# A nanobody against a Chloroflexota Nudix hydrolase domain-containing protein

Target: MDILTLMEEIQATARTGLAFSSNEYDRQRYQHLLTLVTNHYADLLQLPENEVLRRFQAETGCITPKLGADAAIFNQAGQILLMERVDGSGWCLPCGWVEVNETPAEAALREAYEETGLIVEAVRLVGVYSRKAGYEYSPHSMTAIVHLCHVISGSLTLSHEGKALQYWALDAVPRWHARHELYARDAWACLQSGAKWQAVSQ

Starting nanobody binder, numbered sequentially along its chain: QVQLQESGGGLVQAGGSLRLSCAASGYIFSINVMGWYRQAPGKEREFVAAIYRSGLTLYADSVKGRFTISRDNAKNTVYLQMNSLKPEDTAVYYCAASLRLEGGNFYWGQGTQVTVSS

The two are predicted to dock like this:
């Protein structure tokens, strides 16, 4: 278990305990755990400790993974549209966090436009993919929701979040970001299966 | 088959406002996305704004914060409220509609002229 995974488990346990405990001694223990973890998060995030503590206390209750949305876009040659990340972690699907008042499908459509300049429509759910904290230095556990999309219109336009945009043959991608190879290959199988595709649940 | 009828174009001074309308008729229940494109003389047609059936809206960077796309489902009409107009917004504005799962095939209106004087 790496340190980020450990800290995630500790802070989530502390915030849950503060929300549901009726015993003052147990609340003091949970508060102590939260204070210890806050110090390490403040250093990691380059934020004041009181700001980190305020953020944790504002979201007491059951802590849930963050939701991400990904758009799988293929051209007529069967190549997938990928973005090379500026952080050097490799090639990824157009993706981002699902925002308030937004469905995962809508987030995939918005992120495709914002990151690639393409207006797309969601065709089919590829799958739901959960991961634990620590991938690519993210402090958050997350669930990625991947949609197969078709291009409606637009021209490729690189966003500030990417180094390059390119259609790739799946076997020719030099380096995949995180688990995006899994998403891309399942999206290809989804495209080939059509209406008979059963979404991945992990 | 979908038919699109635009209205609301005209001449306006810089800093002014216009509201474009696009009424859809025909087989409208399959429309997934409606939007606006524009074409200035000697330039390529460019994306302005779109609204999905779900209510999701998209804007070109050049109009974000100044233009608002909306729809009236009862009238099957999409609006483009254009505020803080600039001479660079001068173009023929086209309404477009895409049917669900017909990707890349837009139905187009005939266009309406918007002219912004300095």
């Amino acid at each position: 278990m790496d340190i980020l995974t450990l800290m995630e488990e500790i802070q989530a346990t502390a915030r849950t305990g503060l929300a549901f405990s009726s015993n003052e001694y147990d609340r003091q223990r949970y508060q102590h755990l939260l204070t210890l973890v806050t110090n390490h998060y403040a250093d990691l995030l380059q934020l004041p400790e009181n700001e980190v503590l305020r953020r944790f206390q504002a979201e007491t209750g059951c802590i849930t993974p963050k939701l991400g949305a990904d758009a799988a876009i293929f051209n007529q040659a069967g190549q997938i549209l990928l973005m090379e990340r500026v952080d050097g972690s490799g090639w990824c699907l157009p993706c981002g966090w699902v925002e308030v008042n937004e469905t995962p499908a809508e987030a995939a459509l918005r992120e495709a436009y914002e990151e690639t300049g393409l207006i797309v429509e969601a065709v089919r759910l590829v799958g739901v993919y959960s991961r634990k904290a620590g991938y690519e230095y993210s402090p958050h556990s997350m669930t990625a929701i991947v949609h197969l999309c078709h291009v409606i219109s637009g021209s490729l336009t690189l966003s500030h979040e990417g180094k390059a945009l390119q259609y790739w043959a799946l076997d020719a991608v030099p380096r995949w970001h995180a688990r995006h190879e899994l998403y891309a290959r399942d999206a290809w199988a989804c495209l080939q299966s059509g209406a008979k595709w059963q979404a991945v649940s992990q | 088959q979908v038919q699109l009828q635009e209205s609301g174009g005209g001449l306006v001074q810089a800093g002014g406002s216009l509201r474009l309308s696009c009424a859809a008729s025909g087989y409208i229940f399959s429309i997934n996305v409606m939007g606006w494109y524009r074409q200035a003389p000697g330039k390529e047609r460019e994306f302005v704004a779109a609204i999905y059936r779900s209510g999701l809206t998209l804007y070109a960077d050049s109009v974000k914060g100044r233009f608002t796309i909306s729809r009236d489902n009862a009238k099957n009409t999409v609006y483009l409220q254009m505020n803080s107009l600039k001479p660079e917004d001068t173009a023929v504005y086209y309404c477009a509609a895409s049917l669900r799962l017909e990707g890349g095939n837009f139905y187009w209106g005939q266009g309406t002229q918007v002219t912004v004087s300095s």

All structures and outcomes here are a model's predictions and have not been measured.

## CDR2 and CDR3

Q: In trial 1, is there any predicted binding penalty from S54T, L56W, L101K and G103S?

A: Yes, a large one. Thr54 loses serine's hydrogen bond to target Glu106, and Lys101 loses leucine's backbone hydrogen bond to target Glu121 and packing on Val123. Trp56 extends to target Arg110 and Ser103 meets His150, but these gains apparently cannot offset the losses.

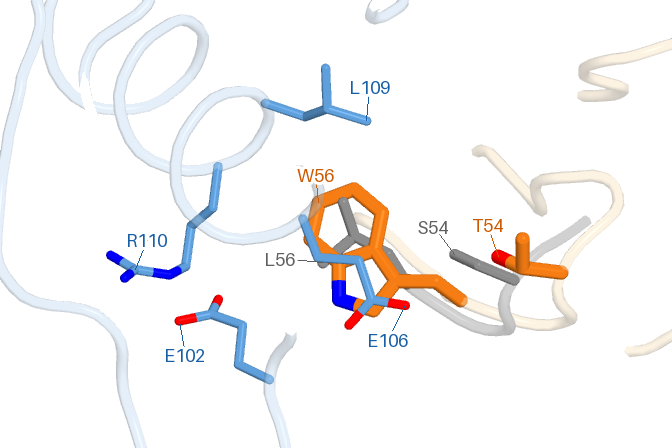
L56W and S54T near target Glu102, Glu106, Leu109 and Arg110, with old side chains gray, new ones orange and target residues blue. In every panel, a dashed line is a polar contact in that particular model; the text follows the consensus of the predictions, so the two can differ.

Q: Does G103S alone, in trial 2, hurt or help predicted binding?

A: Neither. Gly103 grazes target Glu121 and Val151, while serine rests against His150. This suggests that trial 1's penalty comes from its other mutations. The starting sequence remains the working design.

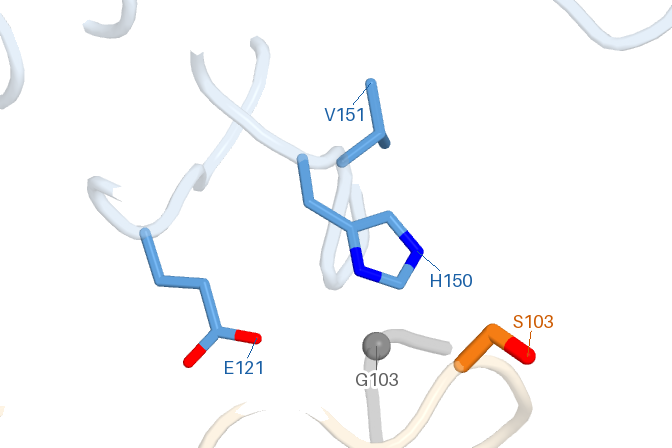
G103S with target Glu121, His150 and Val151.

Q: Do trial 3's Y52W, E102Y, G104Y and F106M do anything to predicted binding?

A: Yes, they weaken it greatly, and the model cannot place the binder reliably. Originally, Tyr52 lies against target Leu109 and hydrogen-bonds to Val120's backbone, Gly104 bonds to the backbone of target Ile152, and Phe106 covers Ile152 and Ser153. Three larger rings may crowd the interface, but no single cause is isolated.

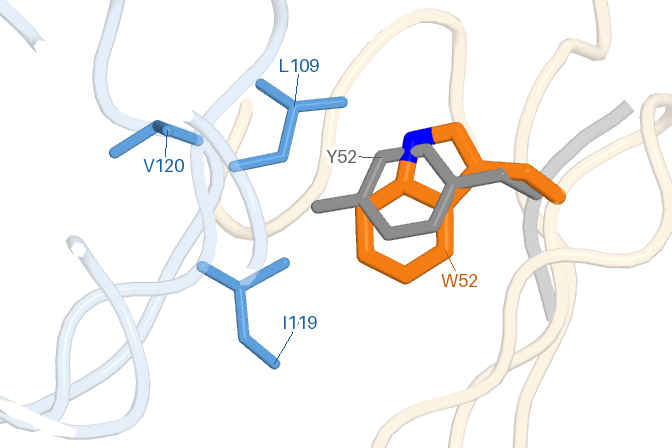
Y52W overlaid on the earlier pose, with target Leu109, Ile119 and Val120.

Q: How does trial 4, Y52F with L101I, fare against the working design?

A: Far worse in the prediction, again without a dependable pose. Phenylalanine lacks the hydroxyl that probably bonds to target Val120, as does trial 3's tryptophan. Isoleucine's branching could also disturb CDR3 near target Glu121.

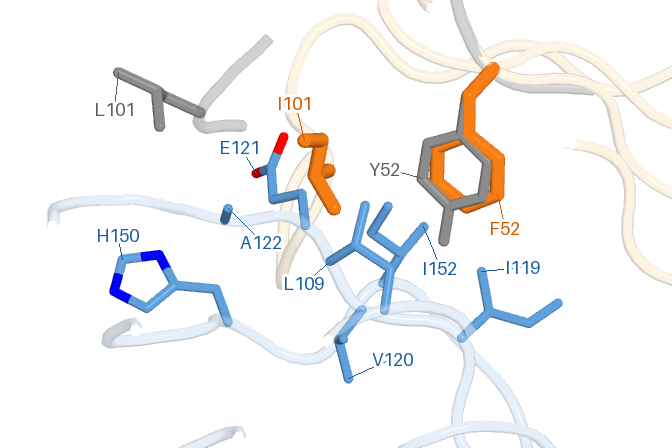
Y52F and L101I overlaid on the earlier pose, with target Leu109, Ile119 to Ala122, His150 and Ile152.

## CDR3 along the target's strands

Q: Does G104Q, in trial 5, make this a weaker binder?

A: No, predicted binding is about unchanged. Glutamine replaces glycine's backbone hydrogen bond to target Ile152 with packing against Val151 and Ile152, apparently an even trade. It is not kept.

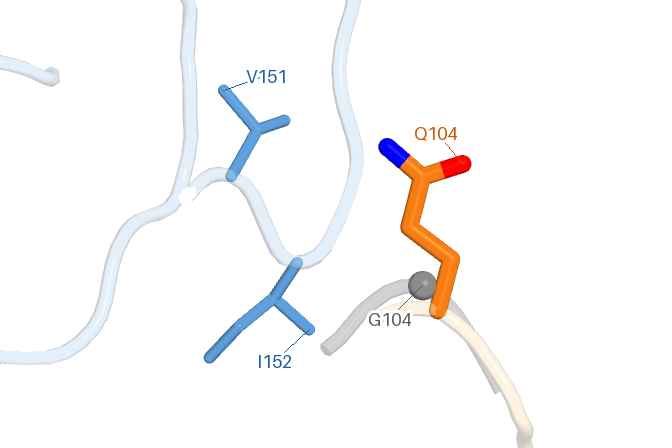
G104Q with target Val151 and Ile152.

Q: Is predicted binding lower or higher after L101G and F106N in trial 6?

A: Higher, and both enter the working design. Gly101 gives up target Val123 but keeps the backbone hydrogen bond to Glu121, which needs no side chain. Asn106 loses phenylalanine's contacts, while framework Tyr37 now packs against target Ser153. The contacts do not readily explain the gain; glycine may let the loop settle more easily.

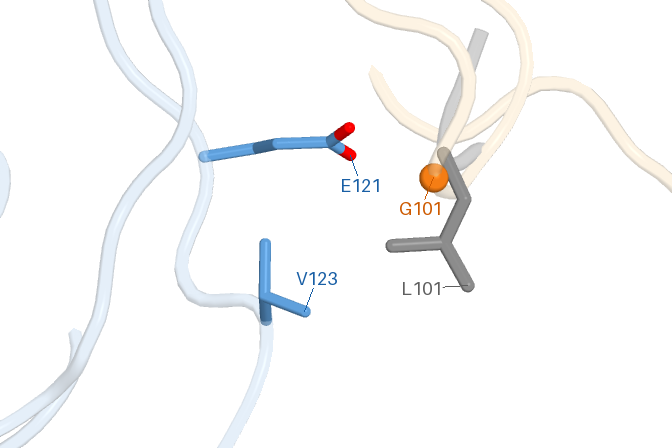
L101G with target Glu121 and Val123.

Q: Any predicted penalty from L56N and G103Y in trial 7?

A: Yes, a heavy one, and the pose becomes uncertain. Polar asparagine may be a poor substitute for Leu56 against target Glu106 and Leu109 on the helix. Tyrosine also adds considerable bulk to CDR3, so either could be responsible.

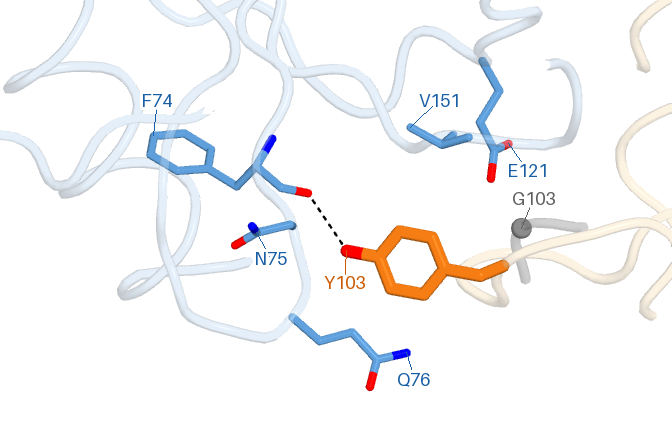
G103Y with target Phe74, Asn75, Gln76, Glu121 and Val151.

Q: Is G103E, in trial 8, expected to hurt or help binding?

A: It hurts. Glu103 gains a hydrogen bond to target Gln76 and packing on His150, but binder Ser54 stops packing against target Glu106. Reaching Gln76 may shift the binder at CDR2's expense.

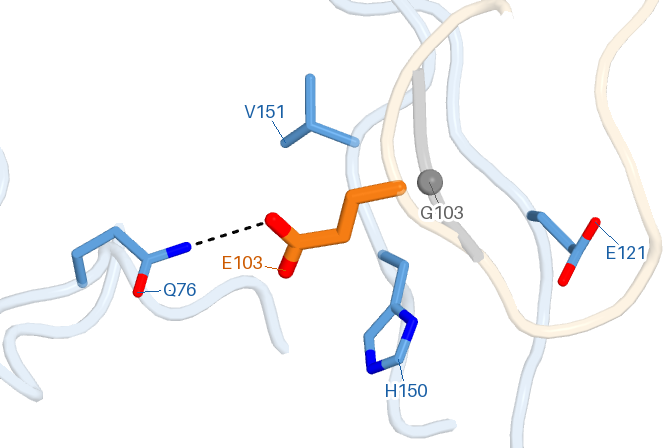
G103E with target Gln76, Glu121, His150 and Val151.

Q: Does G104N, in trial 9, do anything to predicted binding?

A: Not really. In the working design, Gly104's backbone bonds to that of target Val151, whereas asparagine only brushes Val151 and Ile152. A new backbone hydrogen bond from binder Gly103 to target Glu121 may compensate. The mutation is left out.

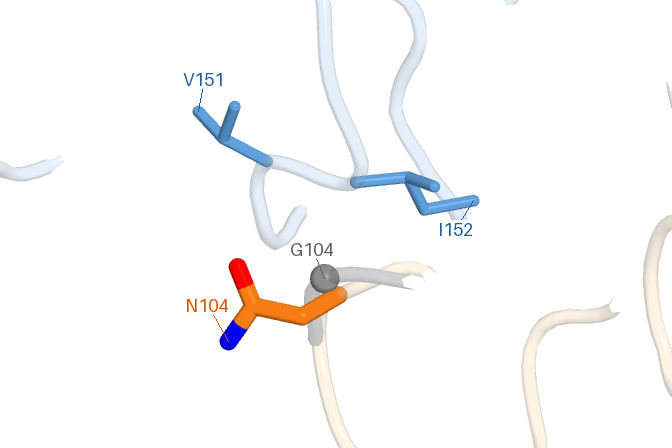
G104N with target Val151 and Ile152.

## Around target Glu106, Tyr113 and Glu121

Q: How does the S54N and G103T variant of trial 10 compare with the working design?

A: It is predicted to fare far worse. Asn54 still touches target Glu106 but loses the hydrogen bond, while Thr103 meets target His150 as the harmless Ser103 did. Together with trial 1, this suggests that Ser54's small hydroxyl side chain is hard to replace.

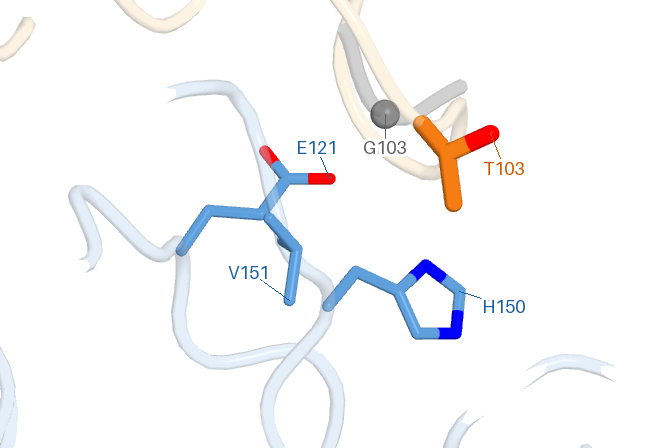
G103T with target Glu121, His150 and Val151.

Q: Does L99G, in trial 11, weaken predicted binding?

A: Yes, it does. Leucine and glycine both make only glancing contact with target Glu121, so the contacts offer no explanation. Leu99 may help hold CDR3 in shape.

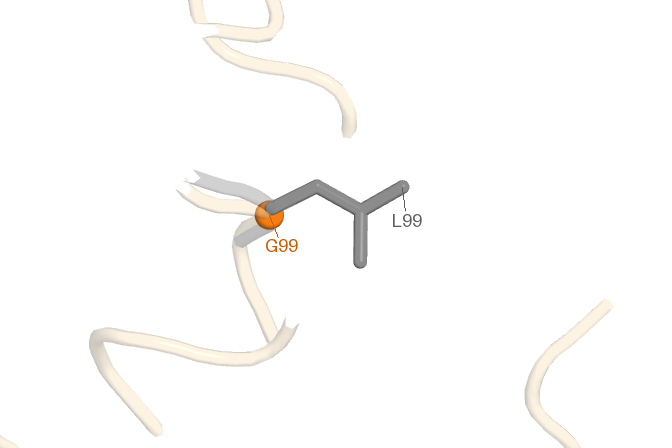
L99G, with no target residue close enough to draw.

Q: Is predicted binding lower or higher after L58V, Y59H, R100I and G104R in trial 12?

A: Much lower. The shorter Val58 still reaches target Tyr113 and Ile119, but position 59 loses its backbone hydrogen bond to Tyr113. Ile100, like arginine, scarcely meets target Glu121, and Arg104 loses the backbone bond to Val151. Binder Glu102 and Gly103 gain backbone bonds to target Glu121, apparently too little to compensate.

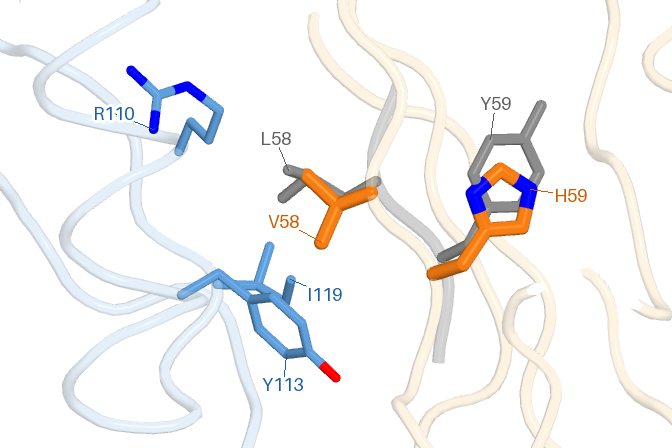
L58V and Y59H with target Arg110, Tyr113 and Ile119.

Q: Do S54Q, L58R, S98I and L99S carry a predicted binding penalty in trial 13?

A: Yes, a large one, with no trustworthy pose. The mutations replace Ser54 at target Glu106, put a charge against the hydrophobic patch of target Tyr113 and Ile119, enlarge Ser98 beside target Ile152, and remove Leu99. Any of these could contribute.

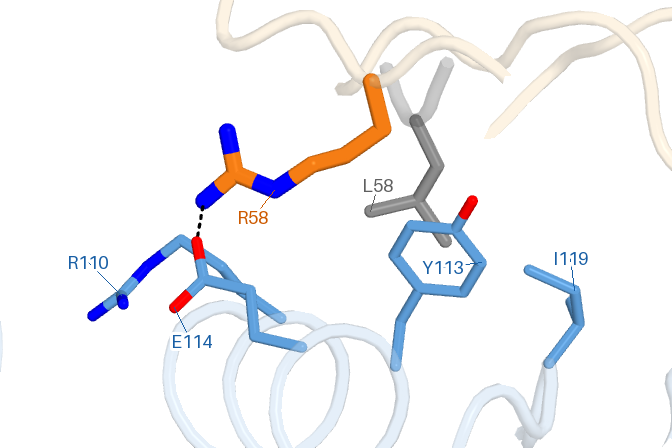
L58R with target Arg110, Tyr113, Glu114 and Ile119.

## Around target His150 to Ser153

Q: Do F29D, G103E, G104N and N106L hurt or help predicted binding in trial 14?

A: They help, and all four join the working design. Leu106 restores hydrophobic packing on target Ile152 and Ser153, while binder Tyr37 loses its packing there. Asn104 keeps the backbone bond to target Val151 and also packs against it. Glu103 meets target His150 without bonding to Gln76, and position 29 has no lasting target contact before or after. Neither G103E nor G104N helps alone, so the gain may come from the other mutations or from the combination.

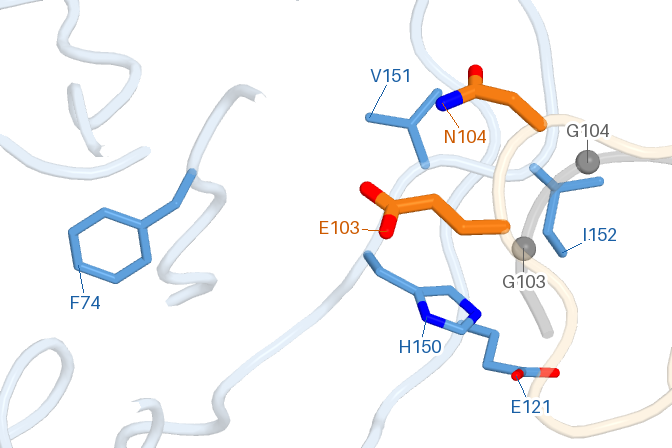
G103E and G104N with target Phe74, Glu121, His150, Val151 and Ile152.

Q: Does V33L, in trial 15, do anything to predicted binding?

A: Yes, it strengthens it and is carried forward. Both side chains at this CDR1 position touch target Ile152. The longer leucine probably fills the space against that hydrophobic residue more snugly.

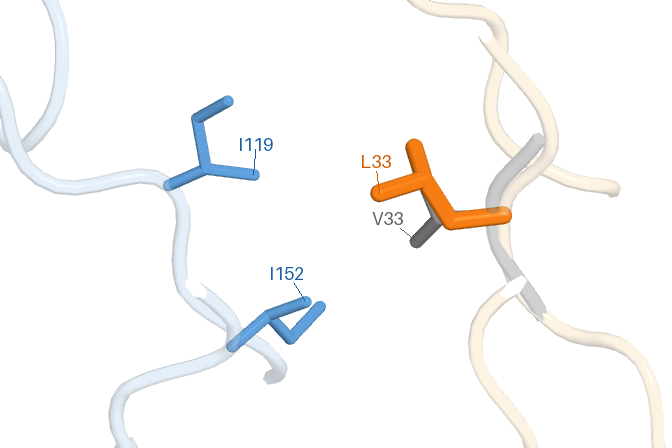
V33L with target Ile119 and Ile152.

Q: How does trial 16, L58E with G101L, fare against the working design?

A: Far worse in the model, which finds no convincing pose. Glutamate brings a charge to target Tyr113 and Ile119, where leucine packs. Leu101 bonds to target Glu121 in the starting design, making L58E the likelier cause, though neither is tested alone.

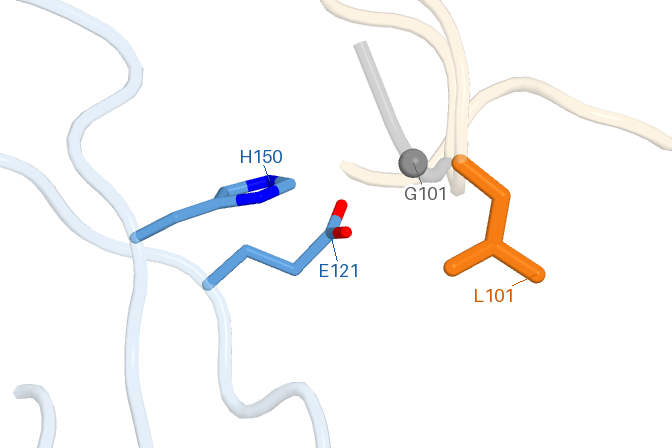
G101L overlaid on the earlier pose, with target Glu121 and His150.

## The whole interface

The best design comes from trial 15 and differs from the start by F29D, V33L, L101G, G103E, G104N and F106L. Its modelled interface is confident, and it is predicted to bind far better than the start.

Final sequence: QVQLQESGGGLVQAGGSLRLSCAASGYIDSINLMGWYRQAPGKEREFVAAIYRSGLTLYADSVKGRFTISRDNAKNTVYLQMNSLKPEDTAVYYCAASLRGEENNLYWGQGTQVTVSS

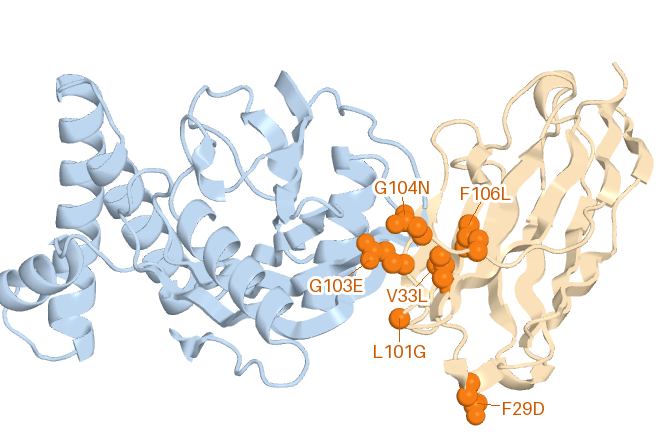
The final complex, with the target pale blue, the binder pale orange and side chains that differ from the start as orange spheres.

On the helix side, the predictions favor keeping CDR2 intact. Binder Tyr52 offers a ring to target Leu109 and a hydrogen bond to Val120, while small, polar Ser54 bonds to target Glu106. Binder Leu56 covers target Glu106 and Leu109, binder Leu58 and Phe47 cover the Tyr113 and Ile119 patch, and Tyr59's backbone bonds to target Tyr113.

Along the strands, they favor leucines at binder positions 33 and 106, with Ser98, around target Ile152. Hydrogen bonds run from binder Asn32 and Gly101's backbone to target Glu121, from Asn104's backbone to target Val151, and from Tyr37 to target Ser153. Binder positions 103 and 104 accept some polar side chains, depending on their neighbors.

The predictions argue against trimming Leu99 to glycine. They also discourage charging position 58, enlarging Ser54 or removing Tyr52's hydroxyl, although those warnings come only from combined mutations.